The target is a NUDIX domain-containing protein from Niallia taxi.

Target sequence: MNEVFGEKVTNSHYCYRKDVYAVTLLEGKVMTVLNSHGHYFLPGGGVEVGESNLDCLAREVLEETGYTLEKAKYIGNASNYFTSLKNNPIHNDGYFYLTSIGECVQNPMETEYCMEWVDVKKSLSLLIHSHHVWAVKKAALKNL

Starting minibinder: SRAELENFLVDIVKSLIKDMTEPELLDFQSKNGNEVALVEMSPDATEDEIRAVVREVLDAHEAQ

Predicted starting complex, target first:
Amino acid sequence: MNEVFGEKVTNSHYCYRKDVYAVTLLEGKVMTVLNSHGHYFLPGGGVEVGESNLDCLAREVLEETGYTLEKAKYIGNASNYFTSLKNNPIHNDGYFYLTSIGECVQNPMETEYCMEWVDVKKSLSLLIHSHHVWAVKKAALKNL
Amino acid sequence: SRAELENFLVDIVKSLIKDMTEPELLDFQSKNGNEVALVEMSPDATEDEIRAVVREVLDAHEAQ
Repeated sequence: MNEVFGEKVTNSHYCYRKDVYAVTLLEGKVMTVLNSHGHYFLPGGGVEVGESNLDCLAREVLEETGYTLEKAKYIGNASNYFTSLKNNPIHNDGYFYLTSIGECVQNPMETEYCMEWVDVKKSLSLLIHSHHVWAVKKAALKNL
Repeated sequence: SRAELENFLVDIVKSLIKDMTEPELLDFQSKNGNEVALVEMSPDATEDEIRAVVREVLDAHEAQ
């Protein structure tokens, strides 16, 4: 794997997480979610037992933004090594999809997140995780 | 505008090259997915080389 971000601290025991993320581009903006700590993320989350990547993606987008997922095209995989807010070393193994959304069919179920459309160029400095930034860059080449 | 899109894509490719250790295929696609261009980019590519690639890709899409 050539796409690895963050600094892996020697002798740290990293908690592995497989996550899926949506890169939704519309009119020069990318769909993000903003947590209560002011951090910007791509919509997404951890794959549950018995759940496919795309089912997880659709579920997470619906829960976090209230929108249905219409199309998803796989962009790639990238890892990020970071320390969580609870001081846990995390290996986030992210799978990224270029997506289109449908209608807003509910209020977001995740009360700690606020969905925000962010200018793509600004998102490159606002997104907290480096592999999210990488995914937006890759997606931008596929939205000509 | 075309010039703004051109500059934006040049900046994106320059940023992606910084993450590369060896030549990689960059996958350019039209919004609807009907046009696909795979271009091998070296981590050593100059800005002039990057801009030439971006222009060629955009010209091909405009000819549609």

All structures and outcomes here come from computer predictions, and none has been measured in the laboratory.

Would a variant with S30N, R55Q and E56A hurt the binder's grip? In the starting design, our reference, loop residue Ser30 grazes target Lys142 and Leu144, while Arg55 and Glu56 in the second helix make no lasting target contact.

Prediction: Yes, it would weaken binding sharply. No reliable bound arrangement emerges, and the sparse original contacts do not explain why.

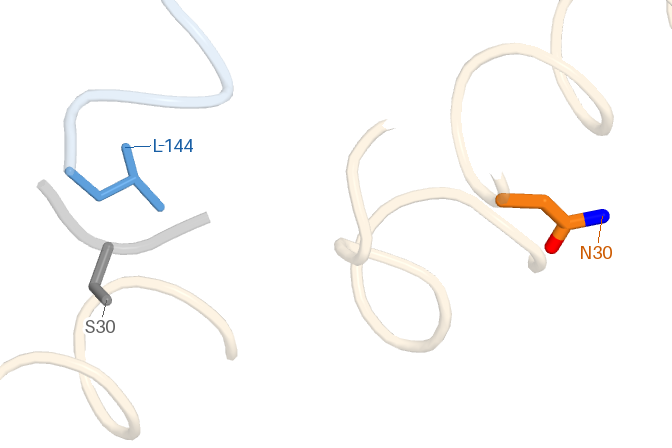
S30N is overlaid on the reference pose near target Leu144, with the old side chain gray, the new one orange and target residues blue. Here and below, any dashes link polar atoms that lie close in one sampled model; the discussion ignores those that don't recur across predictions.

Briefly: D11V with S30A, and binding? Asp11, in the binder's first helix, forms a salt bridge with target Lys121, and Ser30 lies at the edge of the contact.

Prediction: Impairs it greatly, leaving the binder's placement uncertain. Valine cannot form the salt bridge, which may matter, but the loss of Ser30 could also be responsible.

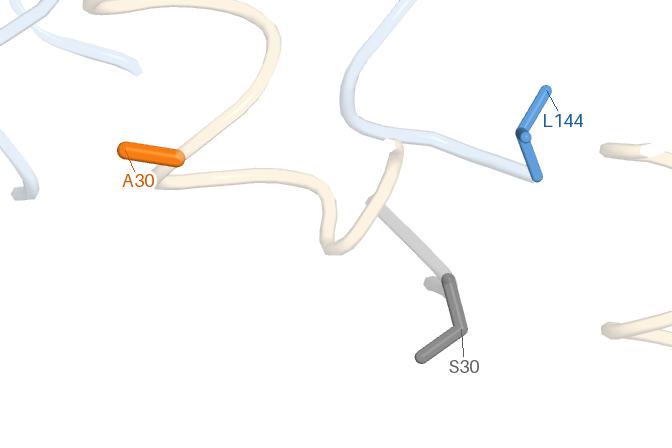
S30A is overlaid on the reference pose near target Leu144.

F8Y, L16Y and E24D: keep or toss? On the binder's first helix, Phe8 rests against target Val120, Lys121 and Ala140, and Leu16 against target Lys137, Lys138 and Leu141. Loop residue Glu24 lies near the like-charged target Glu3.

Prediction: Toss; binding worsens. Tyr8 loses Ala140, Tyr16 keeps the same partners, and Asp24 makes no steady contact. Binder Asp11 gains packing with target Lys121, and Ser15 a backbone hydrogen bond with target Lys137. Despite these gains, the larger, more polar tyrosines may fit less well.

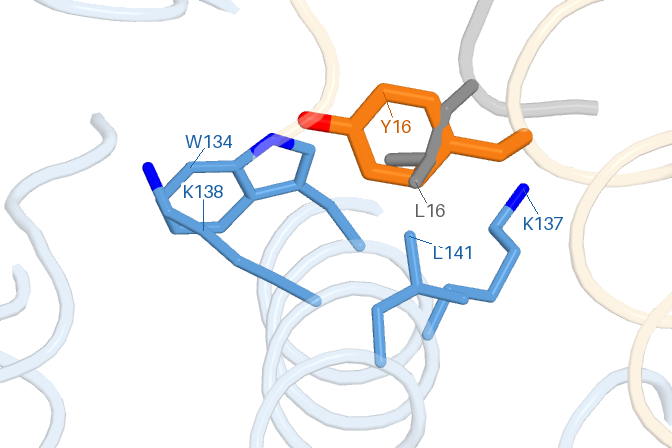
L16Y is shown with target Trp134, Lys137, Lys138 and Leu141.

Do F8K, L16W and K31R together damage binding? Phe8 and Leu16 supply the helix packing just described. Binder loop residue Lys31 touches target Asn143 and shares a backbone hydrogen bond with Leu144.

Prediction: They do; binding suffers badly, and no trustworthy complex forms. A charge in place of the Phe8 ring, or extra bulk at position 16, could each disrupt the helix's nonpolar face.

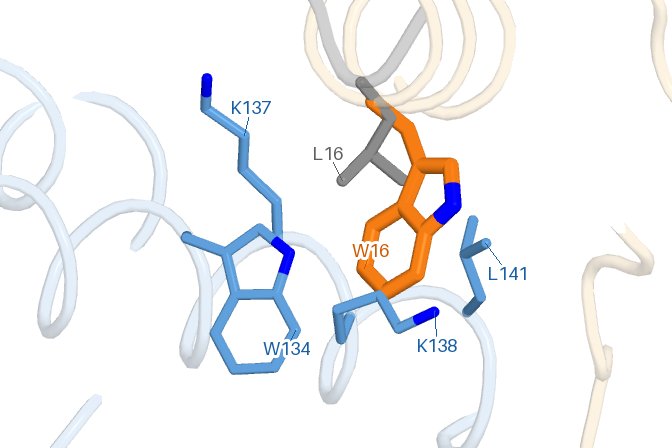
L16W is overlaid on the reference pose among target Trp134, Lys137, Lys138 and Leu141.

May I ask whether D19N is bad news for binding? Asp19, late in the binder's first helix, leans on target Phe5.

Prediction: Yes, very bad news. The binder has no dependable docked position. Asparagine is nearly the size of aspartate, and this one contact offers no clear explanation for so large an effect.

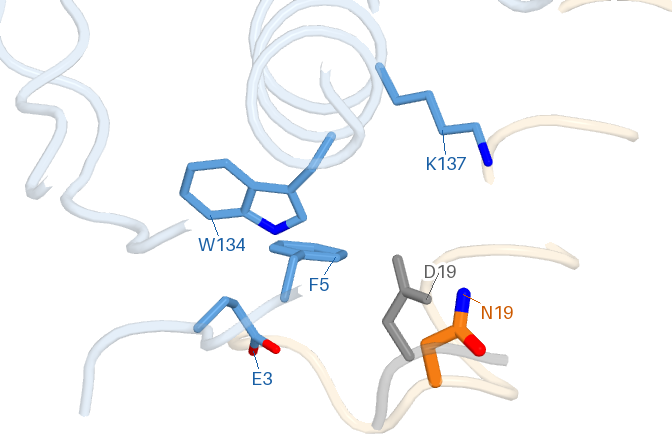
D19N is shown with target Glu3, Phe5, Trp134 and Lys137.

Would I12Q, V13L and D19E loosen the binder's hold? Along its first helix, Ile12 sits against target Lys137 and Leu141, Val13 brushes Leu141, and Asp19 meets Phe5.

Prediction: Yes, severely, with no convincing bound structure. A polar glutamine in the nonpolar seat of Ile12 is a plausible cause, though it is not tested alone.

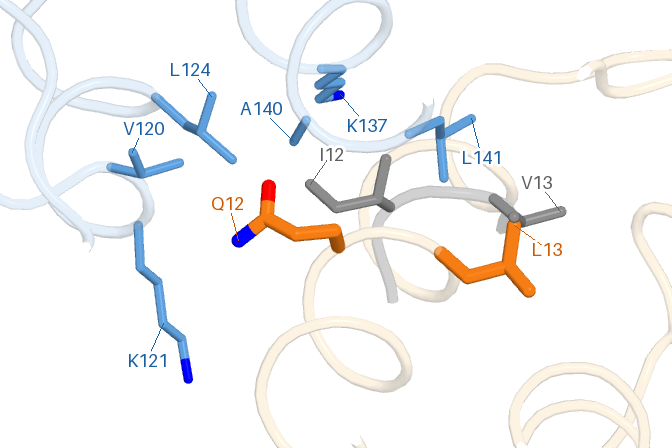
I12Q and V13L are shown with target residues including Lys137, Ala140 and Leu141.

What does E22R do to binding? Glu22 is in the loop after the binder's first helix and has no stable target partner.

Prediction: Essentially nothing, and the reference stays. Arg22 finds no partner either, which probably explains why reversing the charge is tolerated.

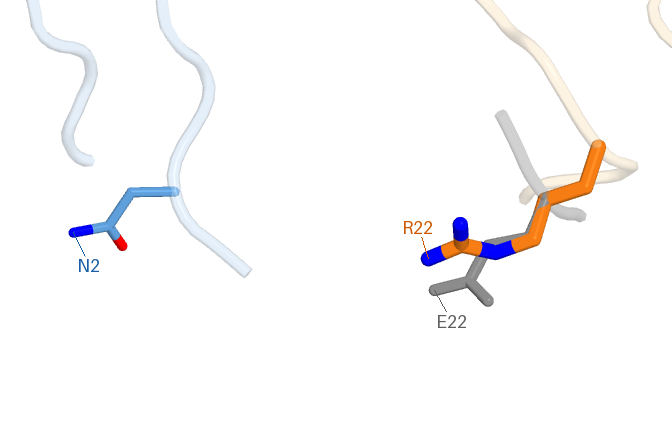
E22R is shown near target Asn2.

Keep or toss L9A, D27W and Q29W? Binder Leu9, in the first helix, touches target Leu144. On the binder's strand, Asp27 packs and forms a salt bridge with target Lys142. Gln29 also touches Lys142, hydrogen-bonds to target Lys73, and pairs its backbone with Leu141, Asn143 and Leu144.

Prediction: Toss; binding worsens drastically, and the docking becomes uncertain. The variant trims a nonpolar contact, removes a salt bridge and may crowd the backbone pairing, so there are several suspects.

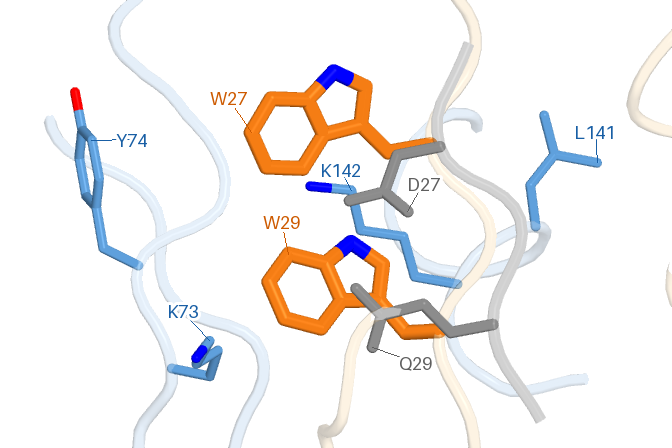
Q29W and D27W are shown with target Lys73, Tyr74, Leu141 and Lys142.

Is binding damaged by D11W, I12W and D19L? Binder Asp11 pairs with target Lys121, Ile12 lies on Lys137 and Leu141, and Asp19 touches Phe5.

Prediction: It is, heavily, and no credible complex results. Two adjacent tryptophans may be too bulky for this helix face, although the lost charges could also contribute.

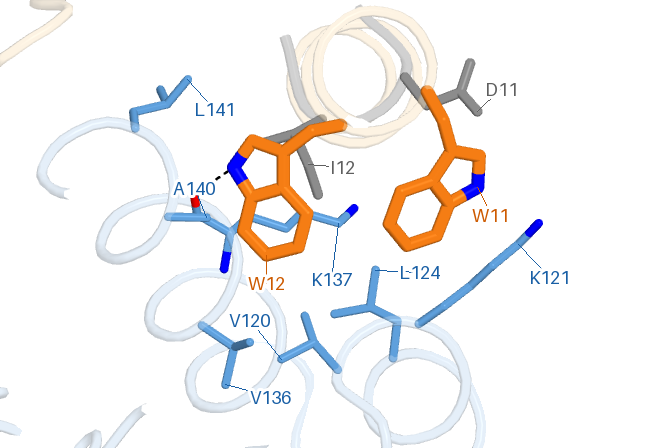
I12W and D11W are shown with target residues including Lys121, Lys137 and Leu141.

Might D19S, F28W and S30E be bad news for binding? Binder Asp19 meets target Phe5, strand residue Phe28 nestles against target Leu141 and Leu144, and Ser30 skims Lys142 and Leu144.

Prediction: Yes, very bad news; the binder cannot be placed with confidence. Tryptophan may overfill the space beside the two leucines. This is also another poor variant lacking Ser30, though that position never changes alone.

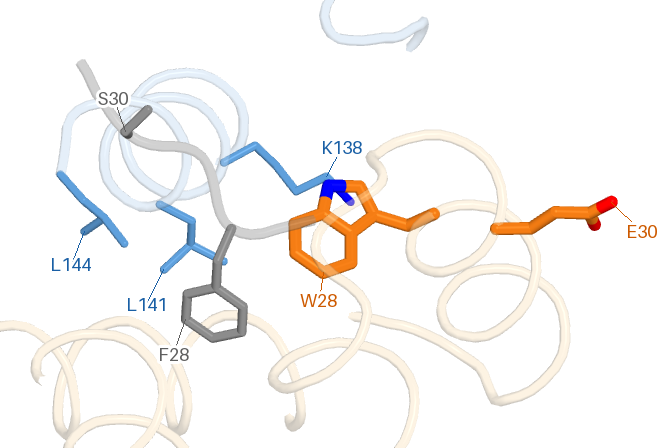
F28W and S30E are overlaid on the reference pose near target Lys138, Leu141 and Leu144.

Would S15N hurt the binder's grip? Ser15, on its first helix, both touches and hydrogen-bonds to target Lys137.

Prediction: Yes, it would weaken binding. Asn15 keeps both interactions and also reaches target Leu124, so no lost contact explains the result. Perhaps the larger polar amide fits poorly beside that leucine.

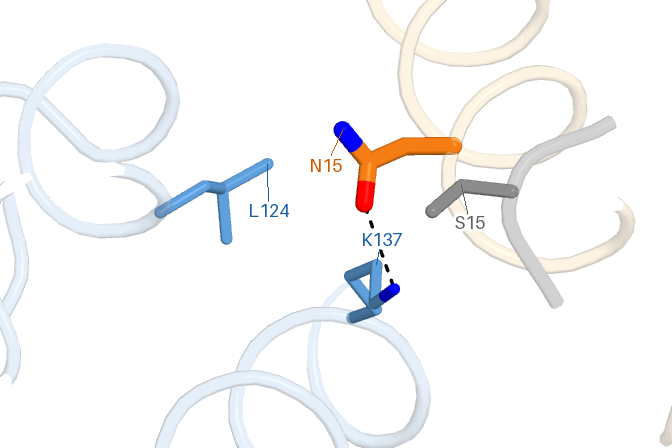
S15N is shown with target Leu124 and Lys137.

Briefly: D19S alone, and binding? The binder's Asp19 again starts out against target Phe5.

Prediction: No real effect, and the reference is unchanged. Ser19 gives up the contact, so neither touching Phe5 nor carrying a negative charge seems essential here. The D19N result remains unexplained, and the preceding triple variant probably suffers from F28W, S30E or the combination.

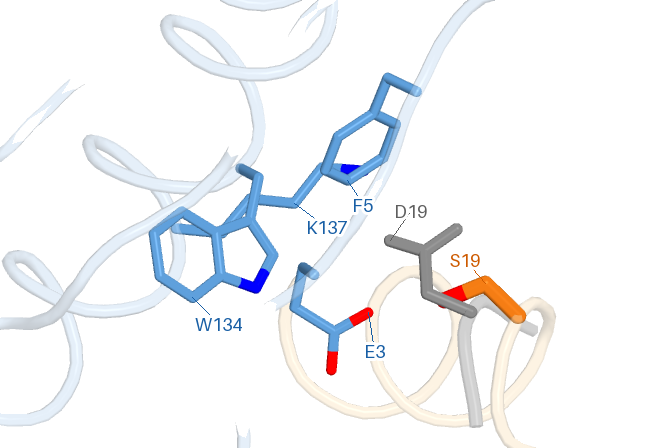
D19S is shown with target Glu3, Phe5, Trp134 and Lys137.

D19E with M41F: keep or toss? Binder Asp19 touches target Phe5, while Met41 lies in a loop without steady target contact.

Prediction: Keep; binding improves, and this variant becomes the reference. Glu19 retains Phe5 but approaches the like-charged target Glu3, Phe41 stays off the interface, and binder Leu16 loses target Leu141. These contacts do not explain the gain, which could come from either substitution.

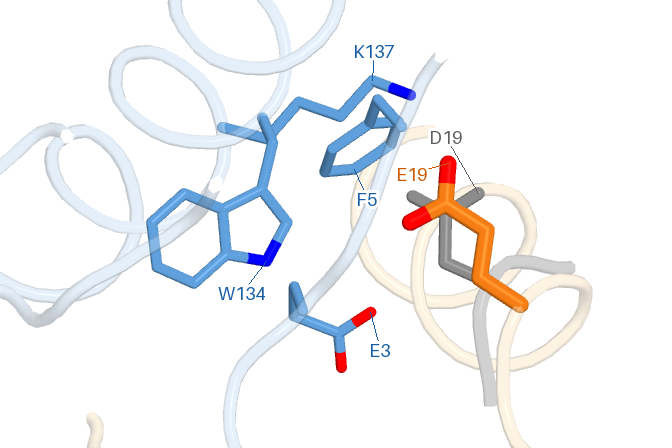
D19E is shown with target Glu3, Phe5, Trp134 and Lys137.

Does K31S damage binding? Binder Lys31 lies against target Asn143 and makes its backbone hydrogen bond with Leu144.

Prediction: It doesn't; binding improves, and Ser31 joins Glu19 and Phe41 in the reference. Serine preserves both contacts, as a backbone hydrogen bond needs no long side chain. Binder Asp27 stops packing on target Lys142, and Phe28 on Leu144, so the contacts leave the improvement unexplained.

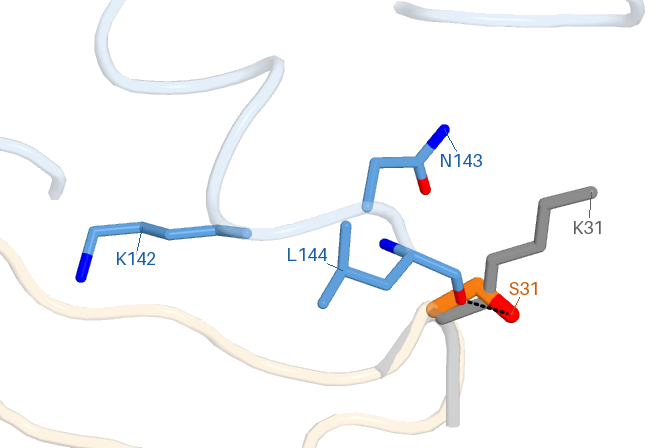
K31S is shown with target Lys142, Asn143 and Leu144.

May I ask whether E22L with S31N is bad news for binding? In this reference, binder Glu22 just brushes target Met1, and Ser31 holds Asn143 and Leu144.

Prediction: Yes, it is bad news, and the reference stands. Leu22 now packs against Met1, and Asn31 keeps the serine's contacts. Nothing in these interactions accounts for the decline, and either substitution could cause it.

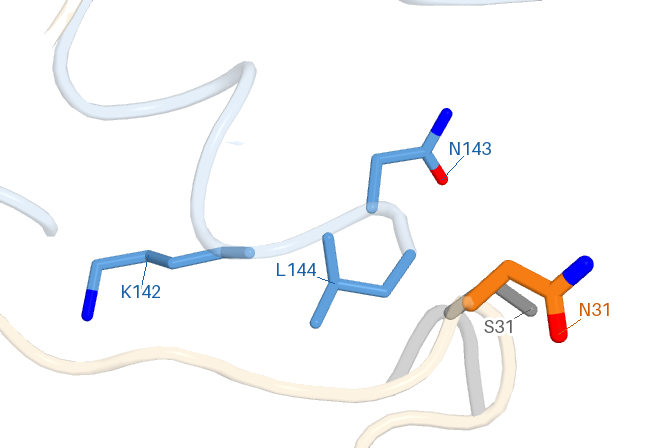
S31N is shown with target Lys142, Asn143 and Leu144.

Would L25P, Q29R and S31K loosen the binder's hold? Leu25, just before its strand, grazes target Lys138. Gln29 hydrogen-bonds to target Lys73, touches Lys142 and pairs its backbone with Leu141, Asn143 and Leu144. Ser31 meets those last two residues.

Prediction: No, they would improve it, and all three are kept. Pro25 has no steady target contact. Arg29 retains the backbone pairing and packing, but loses the Lys73 hydrogen bond and sits near the like charges of Lys73 and Lys142. Lys31 adds packing on Leu144, and binder Thr21 gains hydrogen bonds with target Glu3, including a backbone one. Proline may stiffen the loop in a shape that helps Thr21, but no substitution is isolated.

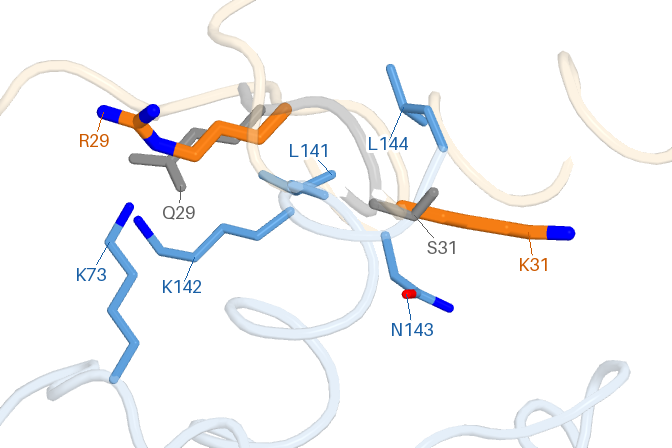
Q29R and S31K are shown with target Lys73, Leu141, Lys142, Asn143 and Leu144.

This variant is the best overall, with a confidently modelled interface and far better predicted binding than the start. It carries D19E, L25P, Q29R and M41F, with position 31 back to lysine.

Final minibinder: SRAELENFLVDIVKSLIKEMTEPEPLDFRSKNGNEVALVEFSPDATEDEIRAVVREVLDAHEAQ

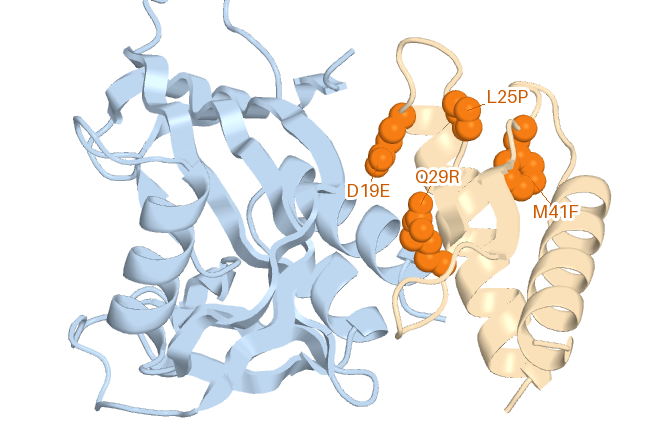
The final complex shows the target in pale blue and the binder in pale orange, with side chains that differ from the start as orange spheres.

What, then, does this target want? The predictions favor a nonpolar face laid along its C-terminal helix and tail. Binder Phe8 covers target Val120 and Lys121, Leu9 meets Leu144, Ile12 and Leu16 lie along Lys137, and Ile12, Leu26 and Phe28 gather around Leu141. Beside this face, they favor a small hydrogen-bonding serine at position 15 and a strand and loop whose backbone, at positions 29 and 31, pairs with the target's last residues. That pairing survives several side-chain changes.

At the rim, the best model places acidic binder residues against target lysines: Glu19 with Lys137, Glu24 with Lys138, and Asp27 with Lys142. Binder Thr21 also hydrogen-bonds to target Glu3.

The predictions argue against asparagine at positions 15 and 19. More tentatively, because these substitutions come only in combinations, they discourage polar or bulkier replacements in the nonpolar face, tryptophan along the strand, and replacing Asp11 or Ser30.